Target, an addiction module antidote protein from Pseudomonadota (possibly a single domain): MTVTTREFDAARYLKNEKMMAMYLETVLEEGTTAEFIQALNTVARAKGMSELAEKTGIGRESLYKTLSSEKPRFDTILKIISALGLSLSINAKDAVA

Starting antibody Fv: VH: QVQLQESGPGLVKPSETLSLTCTVSGFLSDRHYYHWVRQAPGKGLEWLGVILTSGGTNYNTPFTSRLTISVDTSKNQFSLKLSSVTAADTAVYYCARGYTRMISHWGQGTLVTVSS VL: EIVLTQSPDFQSVTPKEKVTITCRASQSVSFYLHWYQQKPDQSPKLLIKHALVLASGIPSRFSGSGSGTDFTLTINSLEAEDAATYYCQQKQSRPWTFGQGTKLEIK

Co-folded model of the target and the binder:
Amino acid sequence: MTVTTREFDAARYLKNEKMMAMYLETVLEEGTTAEFIQALNTVARAKGMSELAEKTGIGRESLYKTLSSEKPRFDTILKIISALGLSLSINAKDAVA
Amino acid sequence: QVQLQESGPGLVKPSETLSLTCTVSGFLSDRHYYHWVRQAPGKGLEWLGVILTSGGTNYNTPFTSRLTISVDTSKNQFSLKLSSVTAADTAVYYCARGYTRMISHWGQGTLVTVSS
Amino acid sequence: EIVLTQSPDFQSVTPKEKVTITCRASQSVSFYLHWYQQKPDQSPKLLIKHALVLASGIPSRFSGSGSGTDFTLTINSLEAEDAATYYCQQKQSRPWTFGQGTKLEIK
């Protein structure tokens, strides 16, 4: 039995919300917007698009479209993040003394 | 792929000031943290301090009285000065770039020997 | 200051074996622990970030696990090129500290 790279990566980050948050934070810090949307797509597919559609009130087809878009609506992204049990926060850069 | 390059004297006399400059390819980014780390011969890595492009610094506690890190964004450089050096300051000095929670890129390192 | 203690300090290993290196923090660092590989006469290279995530270009035989205070770096099927010193580093709180290092040597 062979496990593909994408399936292996998803399995490492499906265990709980803290691991999902860390994965998404890493991509957001280091990557492009497109890379973040792809990472969010990976987490969403692993969590289950039917469950996510139910929690967000957004149709499955619309979720797939959003998560494959180059320019998704930010309000939709926030809804998806919230439905995954996550939140965004904005912090000032570290103040150094 | 960013590149960092250390430069400066490889030999410094005891009690004098060790001075190094790191040149960063491209430009210094306000998304990144710029670090100095050293490694004494045969020993492990020791974090010295960090600077932001704004000029804000944070130094490892043992070095707060002797260490100055500075930045010159117009030259894409940041620098280290360590005063009152002794033989214990002999090490390979690395400059590095990172994000909020990790170092992602390291310079090649430069050996500085403190000897009379 | 958060002290990171690695185990073992040194290990002589045979190619193709599985190798496990541990790092224990004196207080919780959550997932903000990173692993670096340093080959002789080279600068350190980021290997695993945030305890779990392979850095770009790192072979899949490397993996990381753990959170909080206990962390593990695993090399499945060791290659000769993996002979190096491995360091953990925490960035939960300043000063950012490194473990003392684990040297792997090939038999």
């Amino acid at each position: 039995m062979t496990v593909t790279t994408r399936e292996f990566d998803a399995a490492r980050y499906l265990k709980n919300e803290k691991m999902m948050a860390m994965y998404l934070e890493t991509v957001l810090e280091e990557g492009t917007t497109a890379e973040f949307i792809q990472a969010l797509n990976t987490v969403a597919r692993a969590k289950g698009m039917s469950e996510l559609a139910e929690k967000t009130g957004i149709g499955r087809e619309s979720l797939y479209k959003t998560l494959s878009s180059e320019k998704p609506r930010f309000d939709t992204i926030l809804k998806i993040i919230s439905a995954l049990g996550l939140s965004l926060s904005i912090n000032a850069k570290d103040a150094v003394a | 792929q960013v590149q960092l390059q250390e430069s400066g004297p490889g030999l410094v006399k005891p009690s004098e000031t060790l001075s190094l400059t790191c040149t960063v390819s491209g430009f210094l980014s306000d998304r990144h943290y710029y670090h100095w780390v050293r490694q004494a011969p045969g020993k492990g890595l020791e974090w010295l301090g960090v600077i932001l492009t704004s000029g804000g610094t944070n130094y490892n506690t043992p070095f707060t009285s002797r260490l100055t890190i500075s930045v010159d964004t117009s030259k894409n450089q940041f620098s280290l000065k360590l005063s009152s050096v002794t033989a214990a300051d002999t090490a390979v000095y690395y400059c590095a770039r990172g994000y909020t929670r990790m170092i992602s890129h390291w310079g090649q390192g430069t050996l500085v020997t403190v000897s009379s | 200051e958060i002290v990171l203690t690695q185990s073992p300090d040194f290990q002589s290993v045979t190619p193709k074996e599985k190798v496990t290196i541990t790092c224990r923090a004196s207080q919780s660092v959550s997932f903000y622990l990173h692993w670096y590989q340093q080959k002789p006469d080279q600068s350190p290279k980021l290997l695993i970030k945030h305890a779990l995530v392979l850095a770009s270009g790192i072979p899949s035989r490397f993996s990381g696990s753990g959170s909080g205070t206990d962390f593990t770096l695993t090399i499945n099927s060791l290659e000769a090129e993996d002979a190096a010193t491995y360091y953990c580093q925490q960035k939960q709180s300043r000063p950012w500290t490194f473990g003392q290092g684990t040297k792997l040597e090939i038999k």

The site was mostly helical. It included a hydrophobic patch around Tyr13, Met19 and Met22, an acidic stretch with Glu25, Glu29 and Glu30, and the C-terminal end, Lys93 to Ala97. Target residues have no prefix here, while antibody residues carry H: or L: for the heavy or light chain, each numbered sequentially. All structures and binding effects were computed, and none was measured experimentally. Each candidate was made from, and compared with, the best design so far, called the parent.

## Candidate 1: L:Phe31→Asp

The predicted affinity of L:Phe31→Asp came out behind the parent's. In CDR-L1, the phenylalanine had rested against Met19 and Met22. The aspartate could not be placed reliably, but a short, charged side chain was probably a poor partner for two methionines.

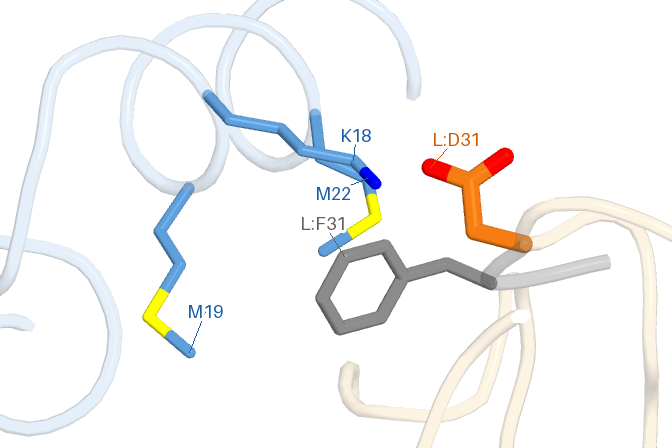
L:Phe31→Asp, with the old side chain gray, the new one orange, and target Lys18, Met19 and Met22 blue. Dashes in these pictures mark polar contacts in a single prediction; only those that persist from model to model count as bonds in the text.

## Candidate 2: L:Arg94→His

With L:Arg94→His, the antibody was expected to bind about as strongly, so the parent stayed. This CDR-L3 arginine had lain against Asp94 and formed a salt bridge with it. The histidine's position was uncertain, leaving the tolerance unexplained.

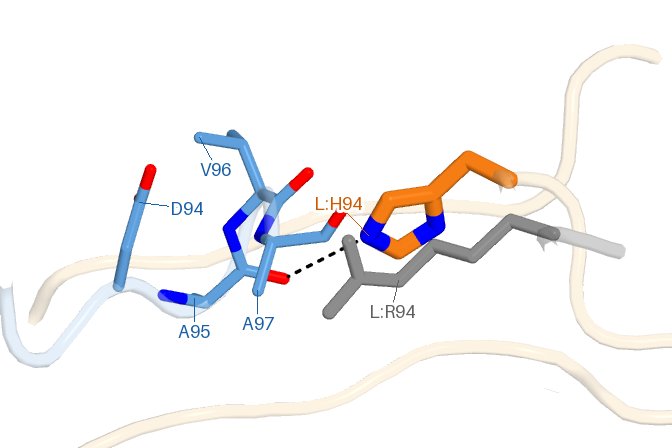
L:Arg94→His beside target Asp94 through Ala97.

## Candidate 3: H:Tyr99→His

H:Tyr99→His performed worse than the parent in the predictions. The CDR-H3 tyrosine had covered Glu29 and Glu30, whose side chains have nonpolar stems beneath their charges. No dependable geometry emerged for histidine, though its smaller, more polar ring may have suited that surface less well.

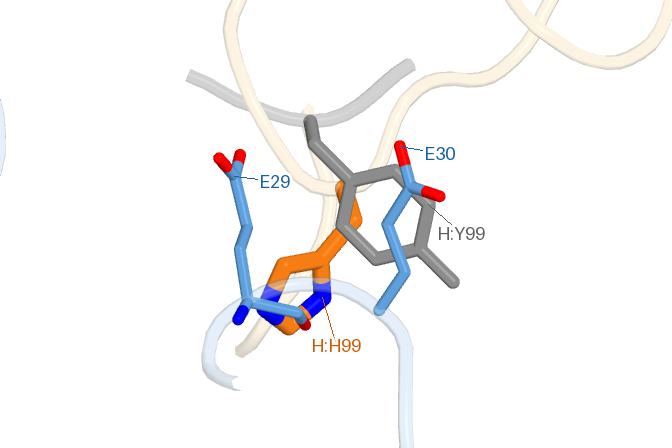
H:Tyr99→His laid onto the parent's pose, with target Glu29 and Glu30.

## Candidate 4: H:Gly56→Phe

The H:Gly56→Phe variant was predicted to gain a great deal of affinity and became the parent. Glycine had made no lasting contact from CDR-H2, whereas phenylalanine lay against Asp94 and Ala97. The binding pose also shifted: H:Tyr33 met Ala97, and hydrogen bonds formed from L:Tyr32 to Glu25 and from L:His50 to Glu30. The benefit likely reflected both the ring covering the target's C-terminal end and this wider resettling.

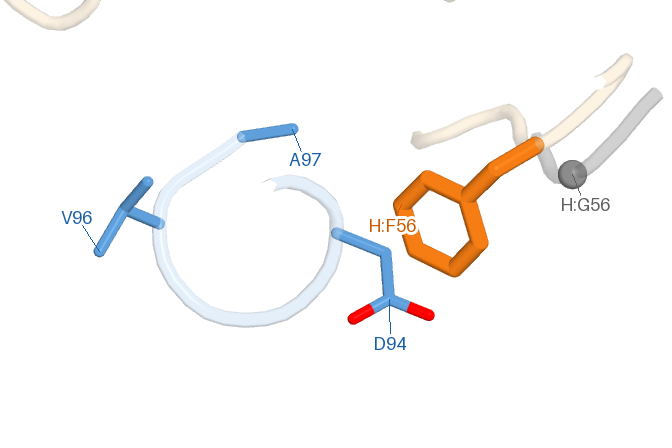
H:Gly56→Phe with target Asp94, Val96 and Ala97.

## Candidate 5: L:His50→Lys

L:His50→Lys left the modelled hold on the target about as it was and was not kept. The CDR-L2 histidine had touched Met22 and Thr26 and hydrogen-bonded to Glu30. Lysine retained Met22 and formed salt bridges with Glu25 and Glu29. Among other shifts, however, H:Thr100 lost its hydrogen bonds to Glu29, which may have offset the new charge pairing.

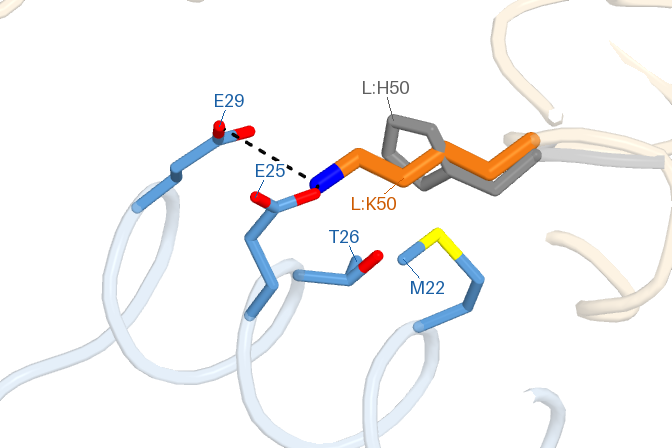
L:His50→Lys, the parent laid onto the new pose, with target Met22, Glu25, Thr26 and Glu29.

## Candidate 6: L:Lys91→Gly

L:Lys91→Gly neither helped nor hurt computed binding, and the parent remained. Removing this CDR-L3 side chain cost a hydrogen bond to the Val96 backbone, and L:His50 exchanged its Thr26 and Glu30 contacts for Glu25. New contacts, including a hydrogen bond from H:Asn58 to the Ala97 backbone, perhaps compensated.

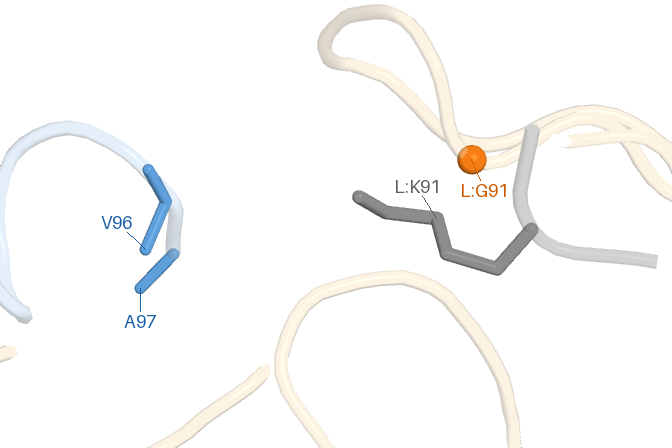
L:Lys91→Gly near target Val96 and Ala97.

## Candidate 7: H:Tyr33→Gln

In predicted affinity, H:Tyr33→Gln came out even with the parent and was set aside. Glutamine preserved this CDR-H1 position's contact with Ala97 and hydrogen-bonded to the Val96 backbone. L:Lys91 lost its own bond to that backbone, suggesting that one donor had simply replaced another.

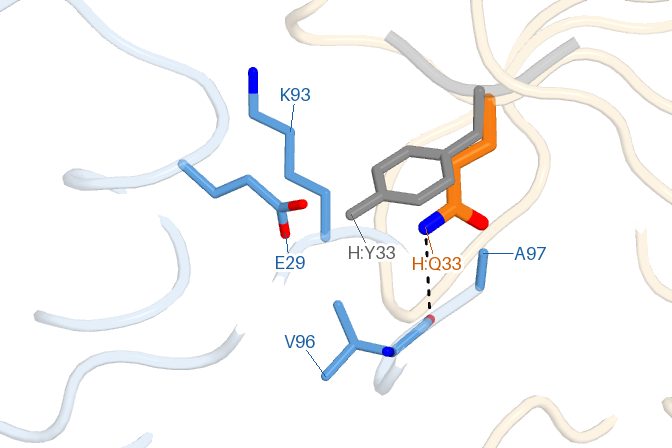
H:Tyr33→Gln with target Glu29, Lys93, Val96 and Ala97.

## Candidate 8: H:Thr100→Arg

With H:Thr100→Arg, the antibody was expected to bind far less strongly. The CDR-H3 threonine had hydrogen-bonded to Glu29 through both backbone and side chain, while fitting against Glu29 and Val96. Arginine gave no trustworthy pose. Although its charge complemented the glutamate, it was plausibly too bulky for the space.

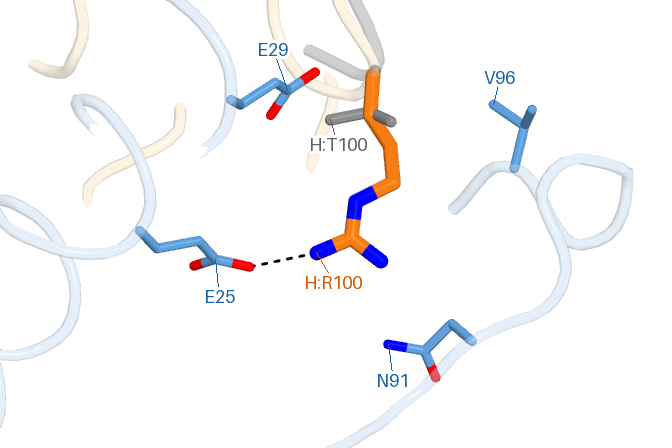
H:Thr100→Arg among target Glu25, Glu29, Asn91 and Val96.

## Candidate 9: H:Met102→Tyr

H:Met102→Tyr performed better than the parent in the predictions and was carried forward alongside H:Phe56. Methionine had only grazed Glu30 from CDR-H3, but tyrosine both leaned on it and hydrogen-bonded to it. A ring tipped with a hydroxyl apparently served the glutamate's stem and carboxylate together. Meanwhile, L:His50 traded its Glu30 bond for one to the Met22 backbone and touched Glu25, and L:Lys49 met Thr26.

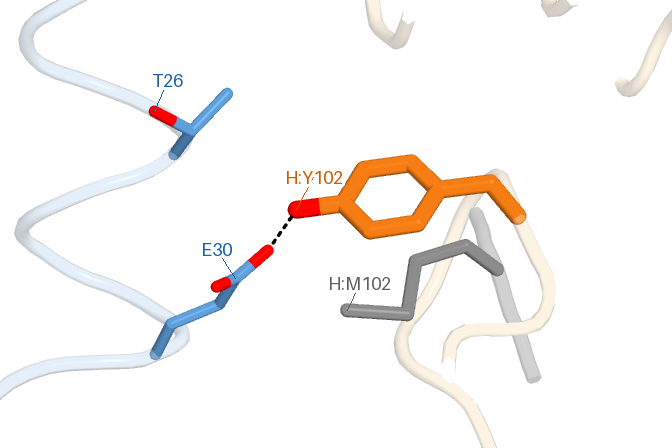
H:Met102→Tyr beside target Thr26 and Glu30.

## Candidate 10: L:Arg94→Lys

The L:Arg94→Lys variant was predicted to keep roughly the parent's affinity and was not adopted. In this parent, arginine hydrogen-bonded to the Asp94 backbone. Lysine instead bonded to the Ala95 backbone and touched Ala97. Together with the histidine result, this suggested a permissive position.

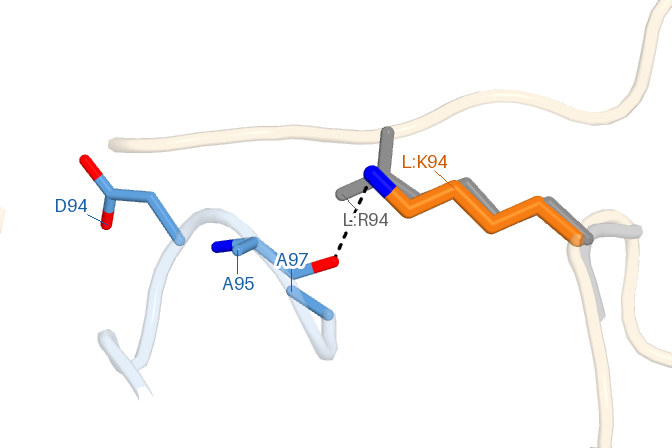
L:Arg94→Lys with target Asp94, Ala95 and Ala97.

## Candidate 11: L:Tyr32→Val

L:Tyr32→Val left the modelled hold looser than the parent's. The CDR-L1 tyrosine had hydrogen-bonded to Glu25, while valine, short and lacking a hydroxyl, made no persistent contact. L:His50 also lost its Met22 backbone bond and its packing against Glu25 and Thr26, so the tyrosine may have supported the surrounding interface too.

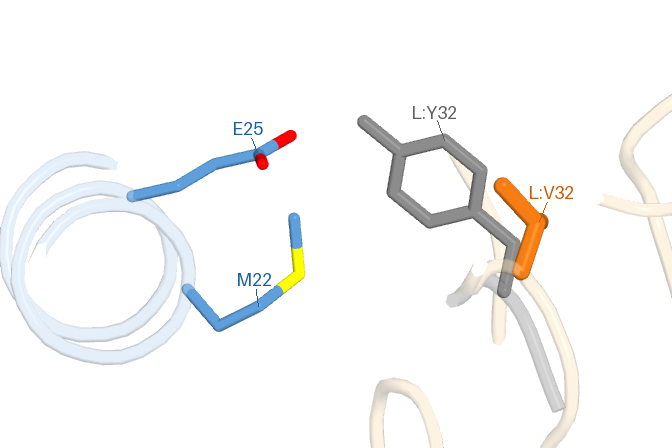
L:Tyr32→Val near target Met22 and Glu25.

## Candidate 12: H:Tyr99→Phe

Computed binding was neither helped nor hurt by H:Tyr99→Phe, so tyrosine stayed. Phenylalanine covered Glu29 and Glu30 as tyrosine had, and L:Leu54 picked up a contact with Arg12. The hydroxyl therefore seemed dispensable here.

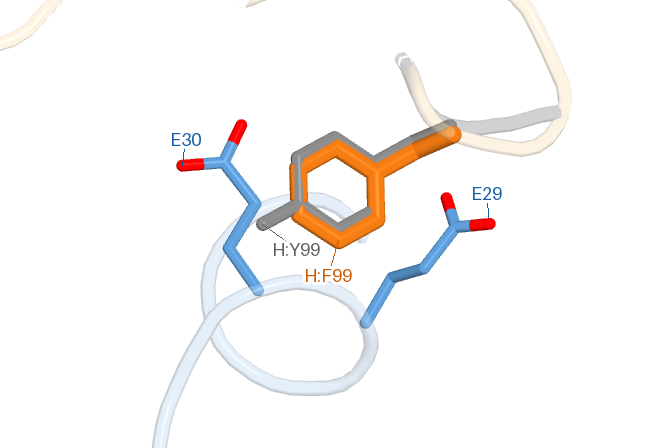
H:Tyr99→Phe beside target Glu29 and Glu30.

## Candidate 13: H:Tyr99→Leu

Set against the parent, H:Tyr99→Leu came out behind in predicted affinity. Leucine still touched both glutamates, and H:Tyr33 gained a bond to the Lys93 backbone, but L:His50 lost its Met22 backbone bond and L:Val53 left Tyr23. Hydrophobicity alone appeared insufficient without a broad, flat ring.

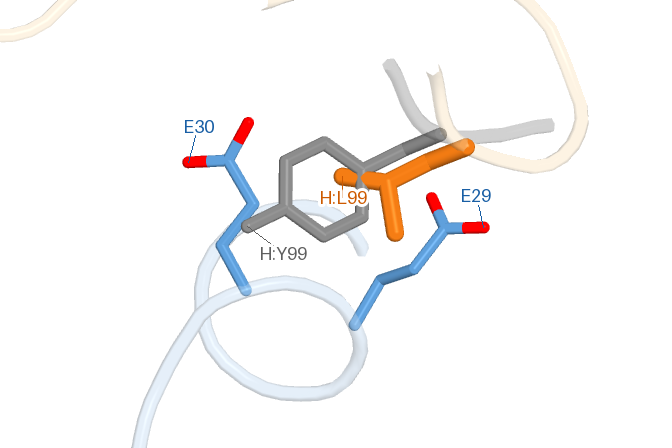
H:Tyr99→Leu with target Glu29 and Glu30.

## Candidate 14: H:Asn58→Trp

Carrying H:Asn58→Trp, the antibody was expected to bind about as strongly, and the parent was retained. The CDR-H2 asparagine had hydrogen-bonded to the Ala97 backbone, whereas tryptophan found no stable contact. Either that bond mattered little or new packing between L:Arg94 and Ala97 made up for it.

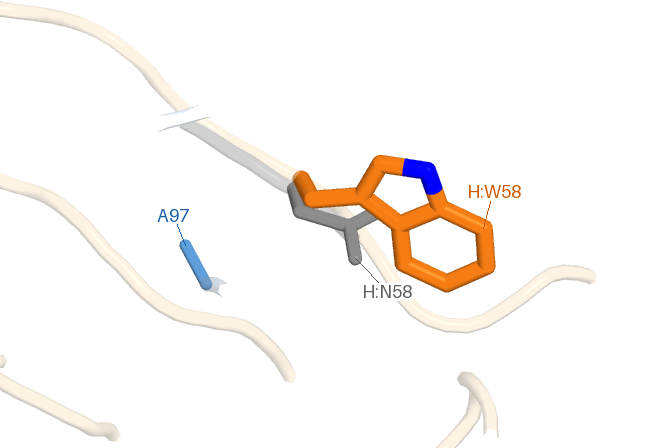
H:Asn58→Trp near target Ala97.

## Candidate 15: H:Thr100→His

In the predictions, H:Thr100→His performed worse than the parent. Histidine kept the backbone hydrogen bond to Glu29 but gave up threonine's side-chain bond and packing there, resting against Lys93 instead. The salt bridge from H:Asp30 to Lys93 disappeared, as did the L:His50 bond to Met22. As with arginine, a larger residue seemed unable to reproduce threonine's fit.

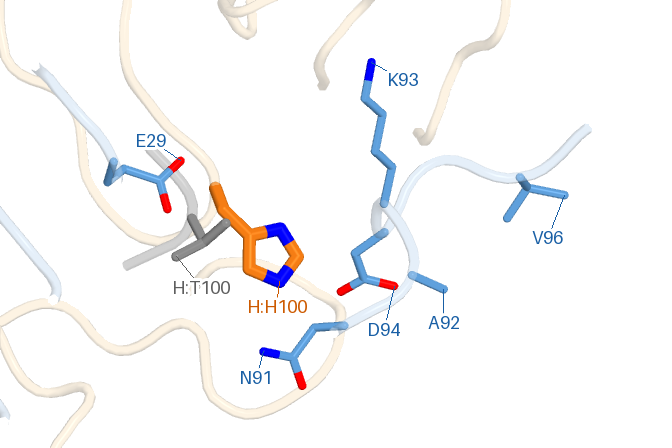
H:Thr100→His among target residues including Glu29, Lys93 and Val96.

## Candidate 16: H:Tyr99→Asn

H:Tyr99→Asn hurt computed binding severely. Asparagine replaced the ring's packing with hydrogen bonds to Glu29 and Glu30. Elsewhere, H:Asp30 lost its Lys93 salt bridge, L:Phe31 left Lys18, and L:His50 switched its hydrogen bond from Met22 to Thr26. The new bonds, which had to compete with water, probably could not repay the lost aromatic surface.

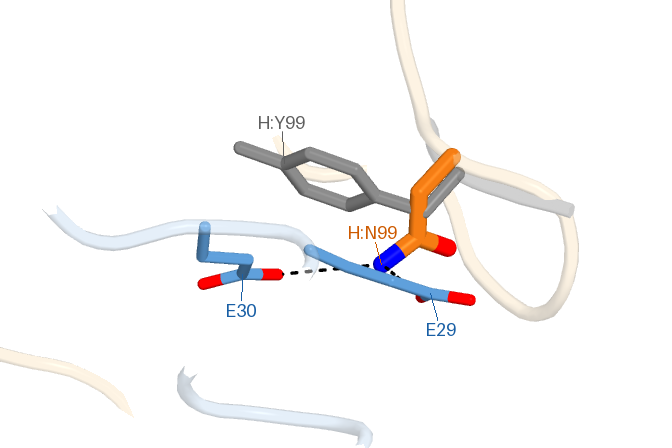
H:Tyr99→Asn beside target Glu29 and Glu30.

## The resulting design

The best design combined H:Gly56→Phe and H:Met102→Tyr: VH: QVQLQESGPGLVKPSETLSLTCTVSGFLSDRHYYHWVRQAPGKGLEWLGVILTSGFTNYNTPFTSRLTISVDTSKNQFSLKLSSVTAADTAVYYCARGYTRYISHWGQGTLVTVSS VL: EIVLTQSPDFQSVTPKEKVTITCRASQSVSFYLHWYQQKPDQSPKLLIKHALVLASGIPSRFSGSGSGTDFTLTINSLEAEDAATYYCQQKQSRPWTFGQGTKLEIK

It was predicted to bind far better than the starting antibody, with moderate confidence in the modelled interface.

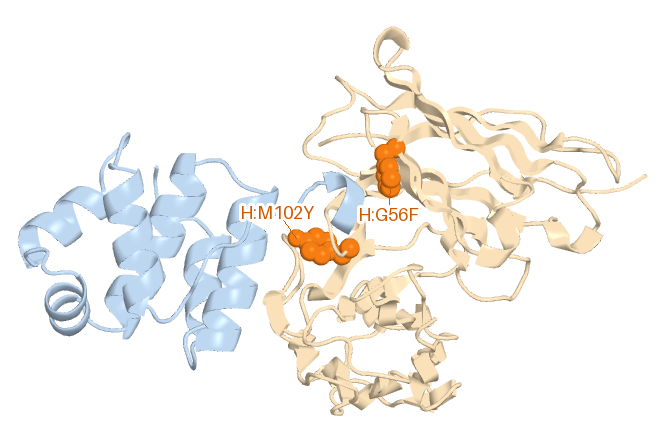
The whole complex, with the target pale blue, the antibody pale orange, and H:Phe56 and H:Tyr102 as orange spheres.

The predictions favored aromatic side chains at two parts of the site. At the target's C-terminal end, that meant phenylalanine at H:56 against Asp94 and Ala97. Along the acidic stretch, it meant tyrosine or phenylalanine at H:99, plus tyrosines at H:102 and L:32 to hydrogen-bond with Glu30 and Glu25. They also favored compact threonine at H:100 to engage Glu29, and hydrophobic phenylalanine at L:31 beside Met22. H:33, H:58, L:50, L:91 and L:94 tolerated the replacements tried without benefiting.

The changes to avoid, by these predictions, were bulk at H:100, smaller polar or aliphatic residues at H:99, a short nonpolar residue at L:32, and an acid at L:31. Despite the site's glutamates, neither added positive charge improved predicted binding, and hydrogen bonds were a poor exchange for aromatic packing.